Mutating a nanobody against a Closterium DPF motif protein

The target was cysteine-rich DPF motif domain-containing protein 1 from the Closterium peracerosum-strigosum-littorale complex, possibly just one domain of it.

Target sequence: MDSGVDKVVPEKASRGTIFTCNLCKLEARFDYLGRRPPFAPHIAFLEDGYICRDPFGSSSSSQRPLFLGSACSLCHATVCCSLSCSFFFAKRFCLPCARQNVAAFCPEAQAELLKALGAKP

Starting binder, a 121-residue nanobody: EVQLVESGGGLVQPGGSLRLSCAASGRTSSLLALGWFRQAPGKGRELVASIFVLGGSTYYPDSVEGRFTISRDNAKRMVYLQMNSLRAEDTAVYYCAATDFGTSPPSPIYWGQGTQVTVSS

Here is the predicted structure of the unmutated complex.
């Protein structure tokens, strides 16, 4: 099936184009869902995700894509890319899933995850 | 409603440095991006630095790249612009700016009152 993942969000966005982080509850409009936004053809992200245009750009210069977040690879909950909500190493994991599964990560990823978690007592 | 208050402007010699500060207050929890614009006499406002709240990525136009650095202190709700190697053409009123996502387009840009920077020998 041809998904709408790469489809550009219509200019008159509705509530159906709202990104919500399941952890911090941030709500934001997004312009594209996928990893190759058509408004920034030289950019490909490492994962499919919710992307918006640079809010300070004009229509002629709004080329810089900003990545909001994506789905957790384990529980599929949508989470933002803030370090307090998700962890990315090859794939994105919400922090609860990452905590519950520390031992399943390779040693390099474990070290990065424990460093991120240890920064907050 | 978001309020922005700039400080740190003043008179500086060519080649000198100056650090601008911007205090954000009000409903700051949904801010998407923060930035600095400047307006020289007889010219339009131009973006000189921006920072994306999620992930912290920054942008600078060629005219200030390598000389200006934007940064944030999330705990203090402060945004800074470090300006080095100042030139006469950097003389302008500098404005702090913010935008939120909002769930209803278009999202407004909130502006500070401006702070004057004058580079003169």
């Amino acid at each position: 099936m041809d998904s709408g993942v790469d489809k550009v969000v219509p200019e008159k966005a509705s509530r159906g184009t709202i990104f919500t982080c399941n952890l911090c509850k941030l709500e934001a409009r997004f312009d594209y869902l996928g990893r190759r936004p058509p408004f920034a053809p030289h950019i490909a992200f490492l994962e499919d995700g919710y992307i918006c245009r640079d809010p300070f750009g004009s229509s002629s210069s709004s080329q810089r894509p900003l990545f909001l977040g994506s789905a957790c690879s384990l529980c599929h909950a949508t989470v933002c890319c803030s370090l307090s909500c998700s962890f990315f190493f090859a794939k994105r994991f919400c922090l609860p899933c990452a905590r519950q599964n520390v031992a399943a990560f390779c040693p390099e990823a474990q070290a990065e995850l424990l460093k991120a978690l240890g920064a907050k007592p | 409603e978001v309020q922005l208050v700039e400080s740190g402007g003043g008179l500086v010699q060519p080649g000198g440095s100056l650090r601008l500060s911007c205090a954000a207050s009000g409903r700051t929890s949904s801010l998407l991006a923060l930035g600095w614009f400047r307006q020289a006499p007889g010219k339009g406002r131009e973006l000189v630095a921006s920072i994306f709240v999620l992930g912290g990525s920054t942008y600078y136009p060629d005219s200030v790249e390598g000389r200006f650095t934007i940064s944030r202190d999330n705990a203090k709700r402060m945004v800074y612009l470090q300006m080095n190697s100042l030139r006469a053409e950097d003389t302008a009123v500098y404005y702090c700016a913010a935008t939120d996502f909002g769930t209803s387009p278009p999202s407004p840009i909130y502006w500070g009152q401006g702070t004057q920077v004058t580079v003169s020998s």

The target site combined strand residues (L26 to R29, C52, R53, L66 to L68, C80) with loop residues (D54 to F56, R64, C81, S82). Numbering runs sequentially along each chain, not by an antibody scheme. All structures and binding effects here were computed, and none was measured. Each candidate was made from, and compared with, the best binder up to that point, called the working design.

1. Where S104W was made, the binder's predicted affinity was preserved. This CDR3 serine had grazed target R29, whereas tryptophan lay against both K12 and R29. Binder F101 gained contact with target P55, but binder L32 lost P55 and binder P105 lost R29. The exchanges may have cancelled out, and serine stayed.

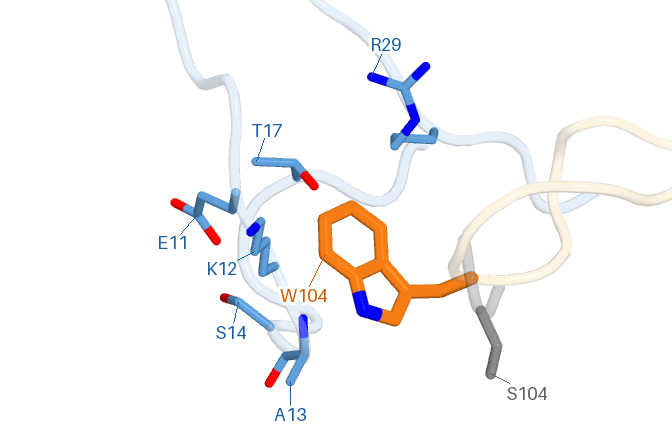
S104W near target K12 and R29, with the old side chain gray, the new one orange and target residues blue. Here and below, any dashes link polar atoms that lie close in one sampled model; the text goes by what most predictions agree on, which may be fewer bonds.

2. The way I read the prediction, G35K was a large loss for binding. This CDR1 glycine had sat at the edge of target F56, and with lysine the complex could not be modelled reliably. A long, charged side chain probably had no room beside that ring. It was dropped.

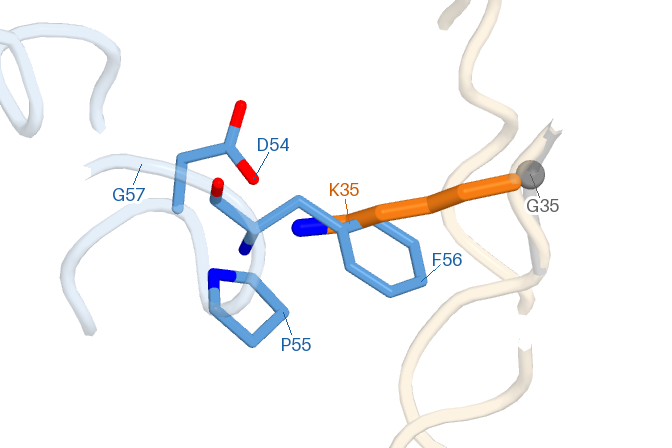
G35K laid onto the earlier design's pose, near target D54 to G57.

3. For this binder, F52I was predicted to hinder binding severely. The CDR2 phenylalanine had rested against target L66, and the isoleucine variant had no dependable placement. Since both residues are hydrophobic, shape may have mattered, with a branched chain substituting poorly for a flat ring. Phenylalanine remained.

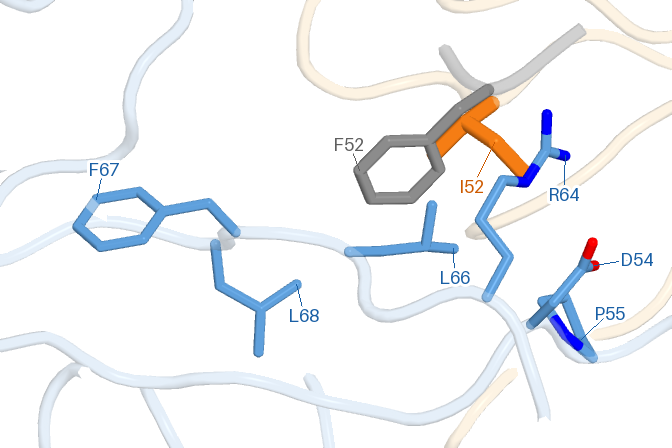
F52I near target R64 and L66 to L68.

4. With S104Q, modelled affinity held steady. Glutamine gave up serine's faint touch on target R29 and found no lasting partner, while binder framework residue L47 met target F56. Like tryptophan, it suggested a tolerant position, and it was not kept.

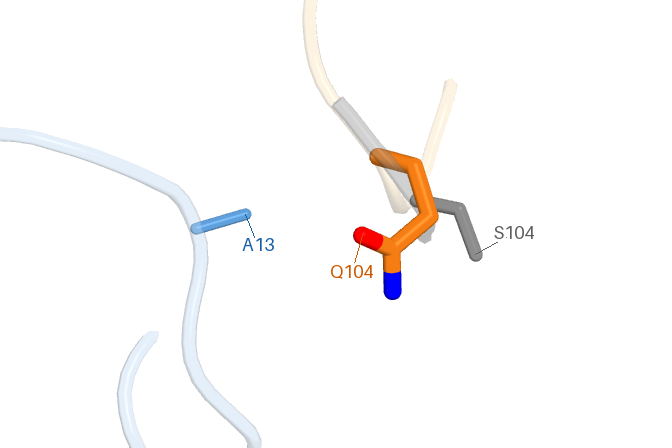
S104Q near target A13.

5. As I see it, S57T was a non-event for predicted binding. The CDR2 serine had hydrogen-bonded to target R64, which threonine only brushed. That bond apparently contributed little, as is common where water competes for polar groups. The working design was unchanged.

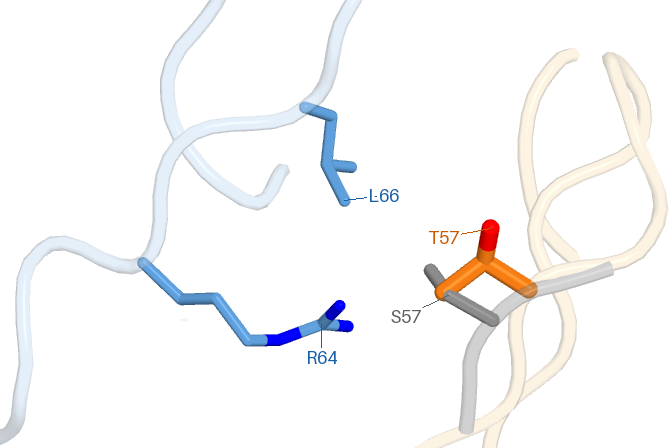
S57T near target R64 and L66.

6. G35M hindered computed binding badly. Replacing the glycine that skirted target F56 again left no trustworthy model of the complex. Methionine is uncharged, so crowding seemed a better explanation than charge for both results here. Glycine stayed.

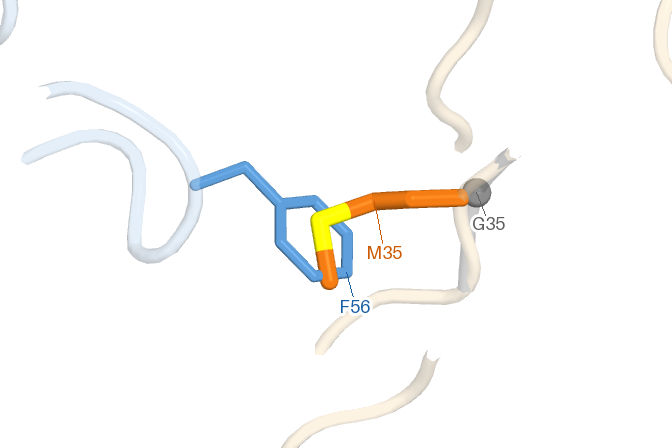
G35M laid onto the earlier design's pose, beside target F56.

7. Where A97R was made, predicted affinity fell steeply. The alanine, at the base of CDR3, had nestled against target F56, and with arginine no convincing pose emerged. Arginine can pair with aromatic rings, but this spot was probably too tight and nonpolar for it. It was discarded.

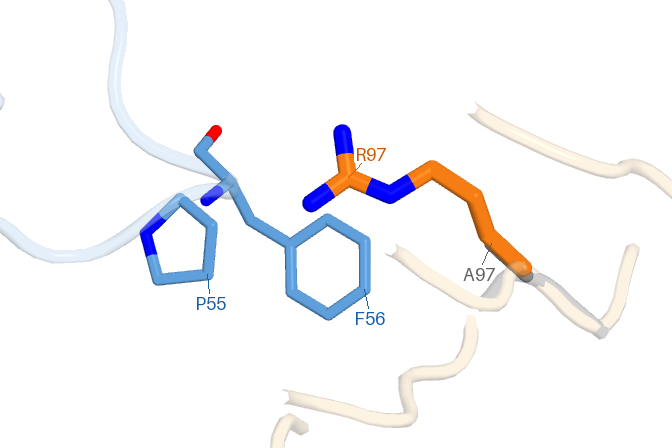
A97R laid onto the earlier design's pose, near target P55 and F56.

8. To my eye, F52N was a loss for modelled binding. Asparagine only skimmed target L66 and F67, where phenylalanine had pressed on L66. Elsewhere, binder L54 gained a backbone hydrogen bond with target S82, binder L47 reached F56, and binder F101 replaced L32 against P55. None of this seemed to compensate for the ring, which was retained. The contacts did not explain why asparagine fared less badly than isoleucine.

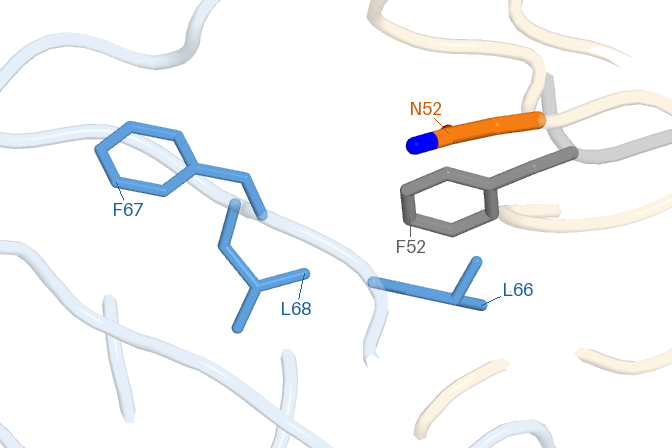
F52N near target L66, F67 and L68.

9. For this binder, A33V helped predicted binding greatly. The CDR1 alanine had touched target F56, and valine reached both F56 and D54. Binder L32 moved from target P55 to L26, binder L47 met F56 as S50 left it, and binder F101 formed a backbone-to-backbone hydrogen bond with target R29. Two extra methyl groups plausibly filled spare space and settled the neighbouring loops. This became the working design.

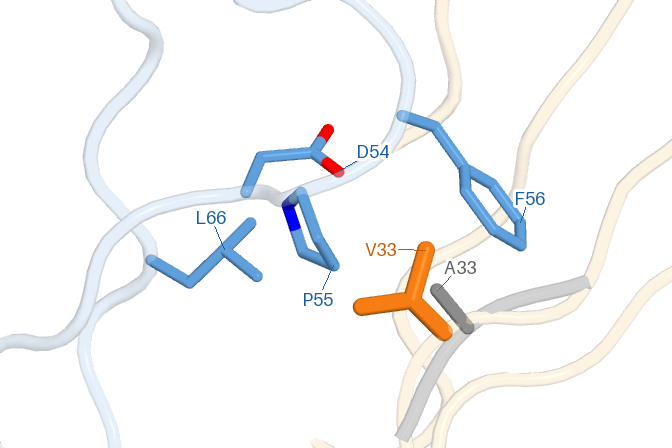
A33V near target D54, P55, F56 and L66.

10. With V33F+P105Q, computed affinity dropped sharply. Where valine had met target D54 and F56, phenylalanine spread across C52, P55, F56 and L66. In CDR3, glutamine kept proline's contact with target R29. Binder S50 regained F56, while I109 lost it. The ring may have been too bulky, or removing proline may have loosened the loop, but the effects could not be separated. Neither mutation was kept.

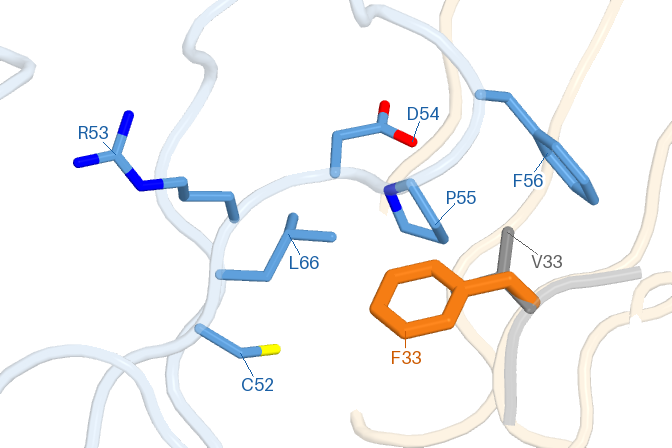
V33F near target C52 to F56 and L66.

11. The way I see it, G55S was a gain for predicted binding. This CDR2 position made only glancing contact with target C81 before and after, though binder F101 newly met target L66. The local contacts did not explain the gain, but replacing glycine may have steadied the loop. Serine joined the working design.

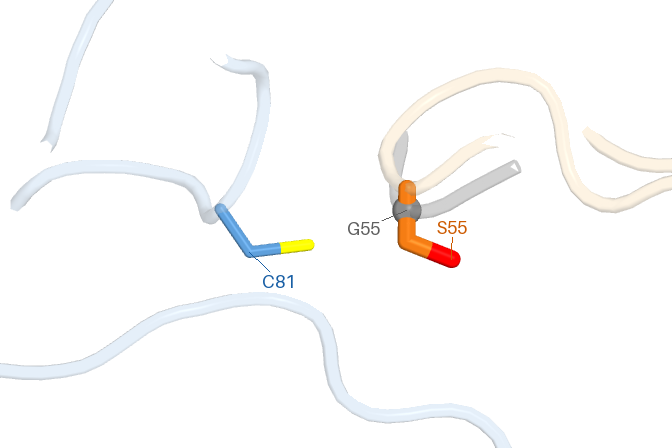
G55S beside target C81.

12. Y59G hindered modelled binding. The CDR2 tyrosine had lain against target R64, which glycine scarcely reached, and the binder shifted. Binder S57 gained side-chain and backbone hydrogen bonds to R64, and binder V33 met target P55. These apparently could not replace a side chain supporting the arginine, so tyrosine stayed.

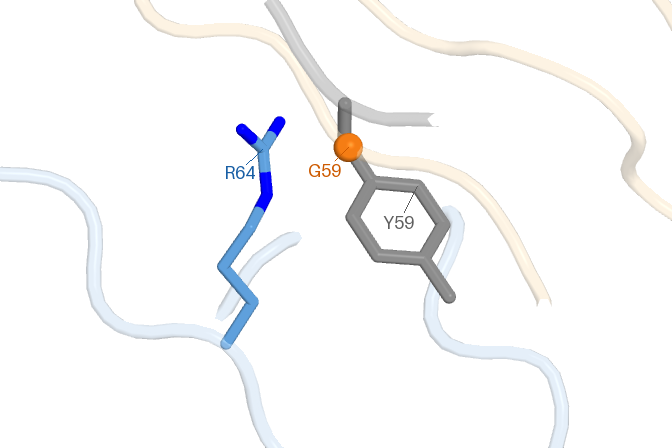
Y59G beside target R64.

13. Where T99A+S107D was made, the binder's predicted affinity climbed. Both positions lay in CDR3. Alanine kept threonine's contacts with target P55 and F56, while aspartate traded serine's light touch on P55 for a salt bridge with target R29. Binder F101 lost target L66. A small nonpolar residue by the ring and an acid by the arginine both made chemical sense, but neither was tested alone. Both entered the working design.

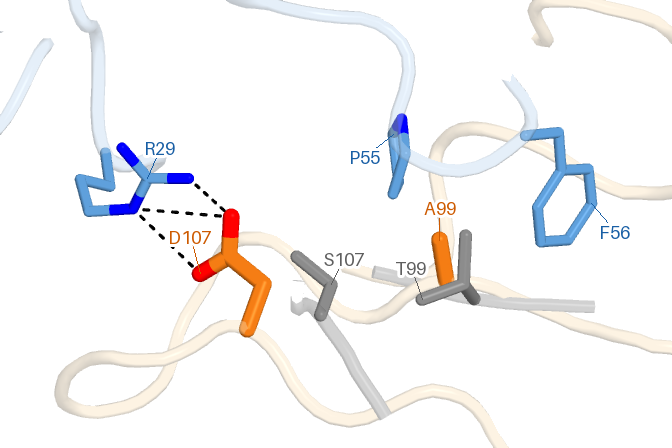
T99A+S107D near target R29, P55 and F56.

14. As I read it, D107Q was a non-event for computed binding. The salt bridge to target R29 vanished, and glutamine found no steady contact. Binder F52 moved from target F67 and L68 toward D54, R64 and P65, and binder L54 lost C81. The bridge therefore looked dispensable, although this did not establish T99A as the source of the earlier gain. Aspartate remained.

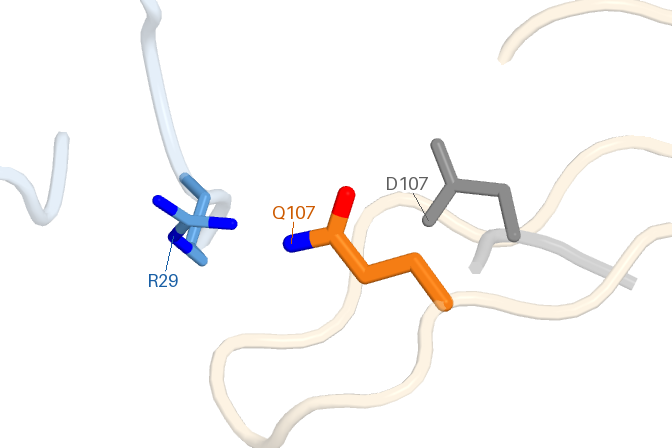
D107Q near target R29.

15. For this binder, S55I was predicted to be binding-neutral. Isoleucine fitted against target C81, which serine had merely grazed, while binder F52 lost target L68. With polar and nonpolar residues performing alike, having a side chain here may have mattered more than its chemistry. Serine stayed.

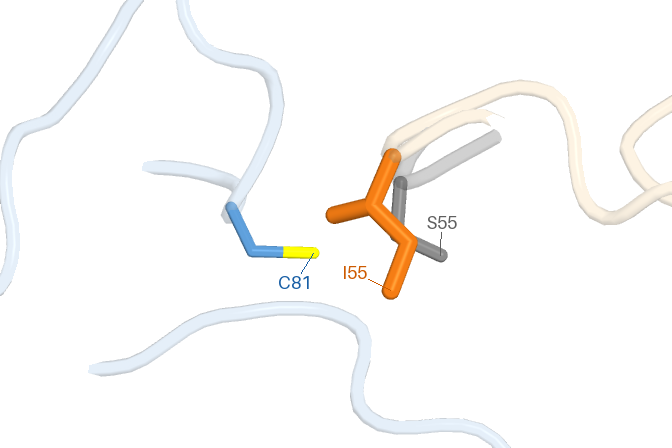
S55I beside target C81.

16. With Y59Q+D107Q, modelled affinity was preserved. Q59 lay against target R64 as tyrosine had, while Q107 replaced the salt bridge with a faint touch on target R29. Because D107Q alone had been neutral, position 59 seemed to need enough length to reach the arginine, but not necessarily a ring. The pair was not adopted.

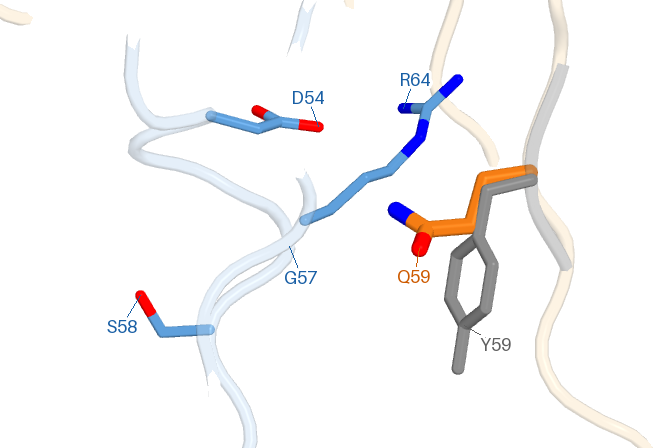
Y59Q near target D54, G57, S58 and R64.

17. To me, F52Y was a non-event for predicted binding. Phenylalanine had covered target L66, F67 and L68. Tyrosine kept L66 and F67, lost L68 and hydrogen-bonded to the F67 backbone. Preserving the ring appeared sufficient, and the added bond brought no net benefit. Phenylalanine was retained.

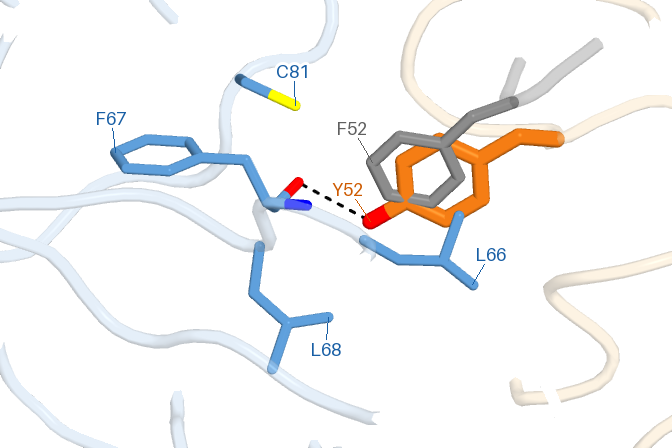
F52Y near target L66, F67, L68 and C81.

The best design overall was candidate 13, carrying A33V+G55S+T99A+S107D. It had a confidently modelled interface and was predicted to bind far better than the starting nanobody.

Final sequence: EVQLVESGGGLVQPGGSLRLSCAASGRTSSLLVLGWFRQAPGKGRELVASIFVLSGSTYYPDSVEGRFTISRDNAKRMVYLQMNSLRAEDTAVYYCAAADFGTSPPDPIYWGQGTQVTVSS

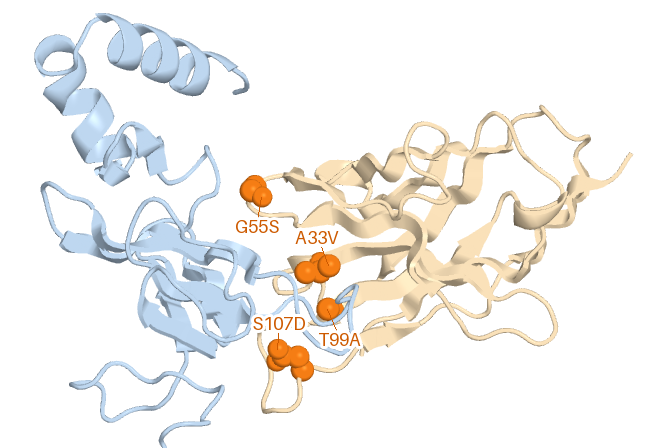
The whole final complex, with the target pale blue, the binder pale orange and side chains that differ from the start as orange spheres.

Against this target, the predictions favored a snug, nonpolar pocket around target F56, lined by binder V33, F37, L47, A97, A99 and I109. Valine suited binder position 33, while 35 and 97 did best kept small. Beside the pocket, the favored design placed an aromatic ring at binder position 52 against target L66 to L68, and leucines at 32 and 54 against target L26. Binder F101 lay against target A28, C52 and P55 and bonded to the R29 backbone.

At the margins, the predictions favored serine or isoleucine over glycine at binder position 55, and a side chain at 59 long enough to meet target R64. Binder positions 57, 104 and 107 tolerated the alternatives tried, and extra polar bonds were no guarantee of a gain. The changes to avoid were long side chains at 35 or 97, loss of the ring at 52, glycine at 59, and the combination V33F+P105Q.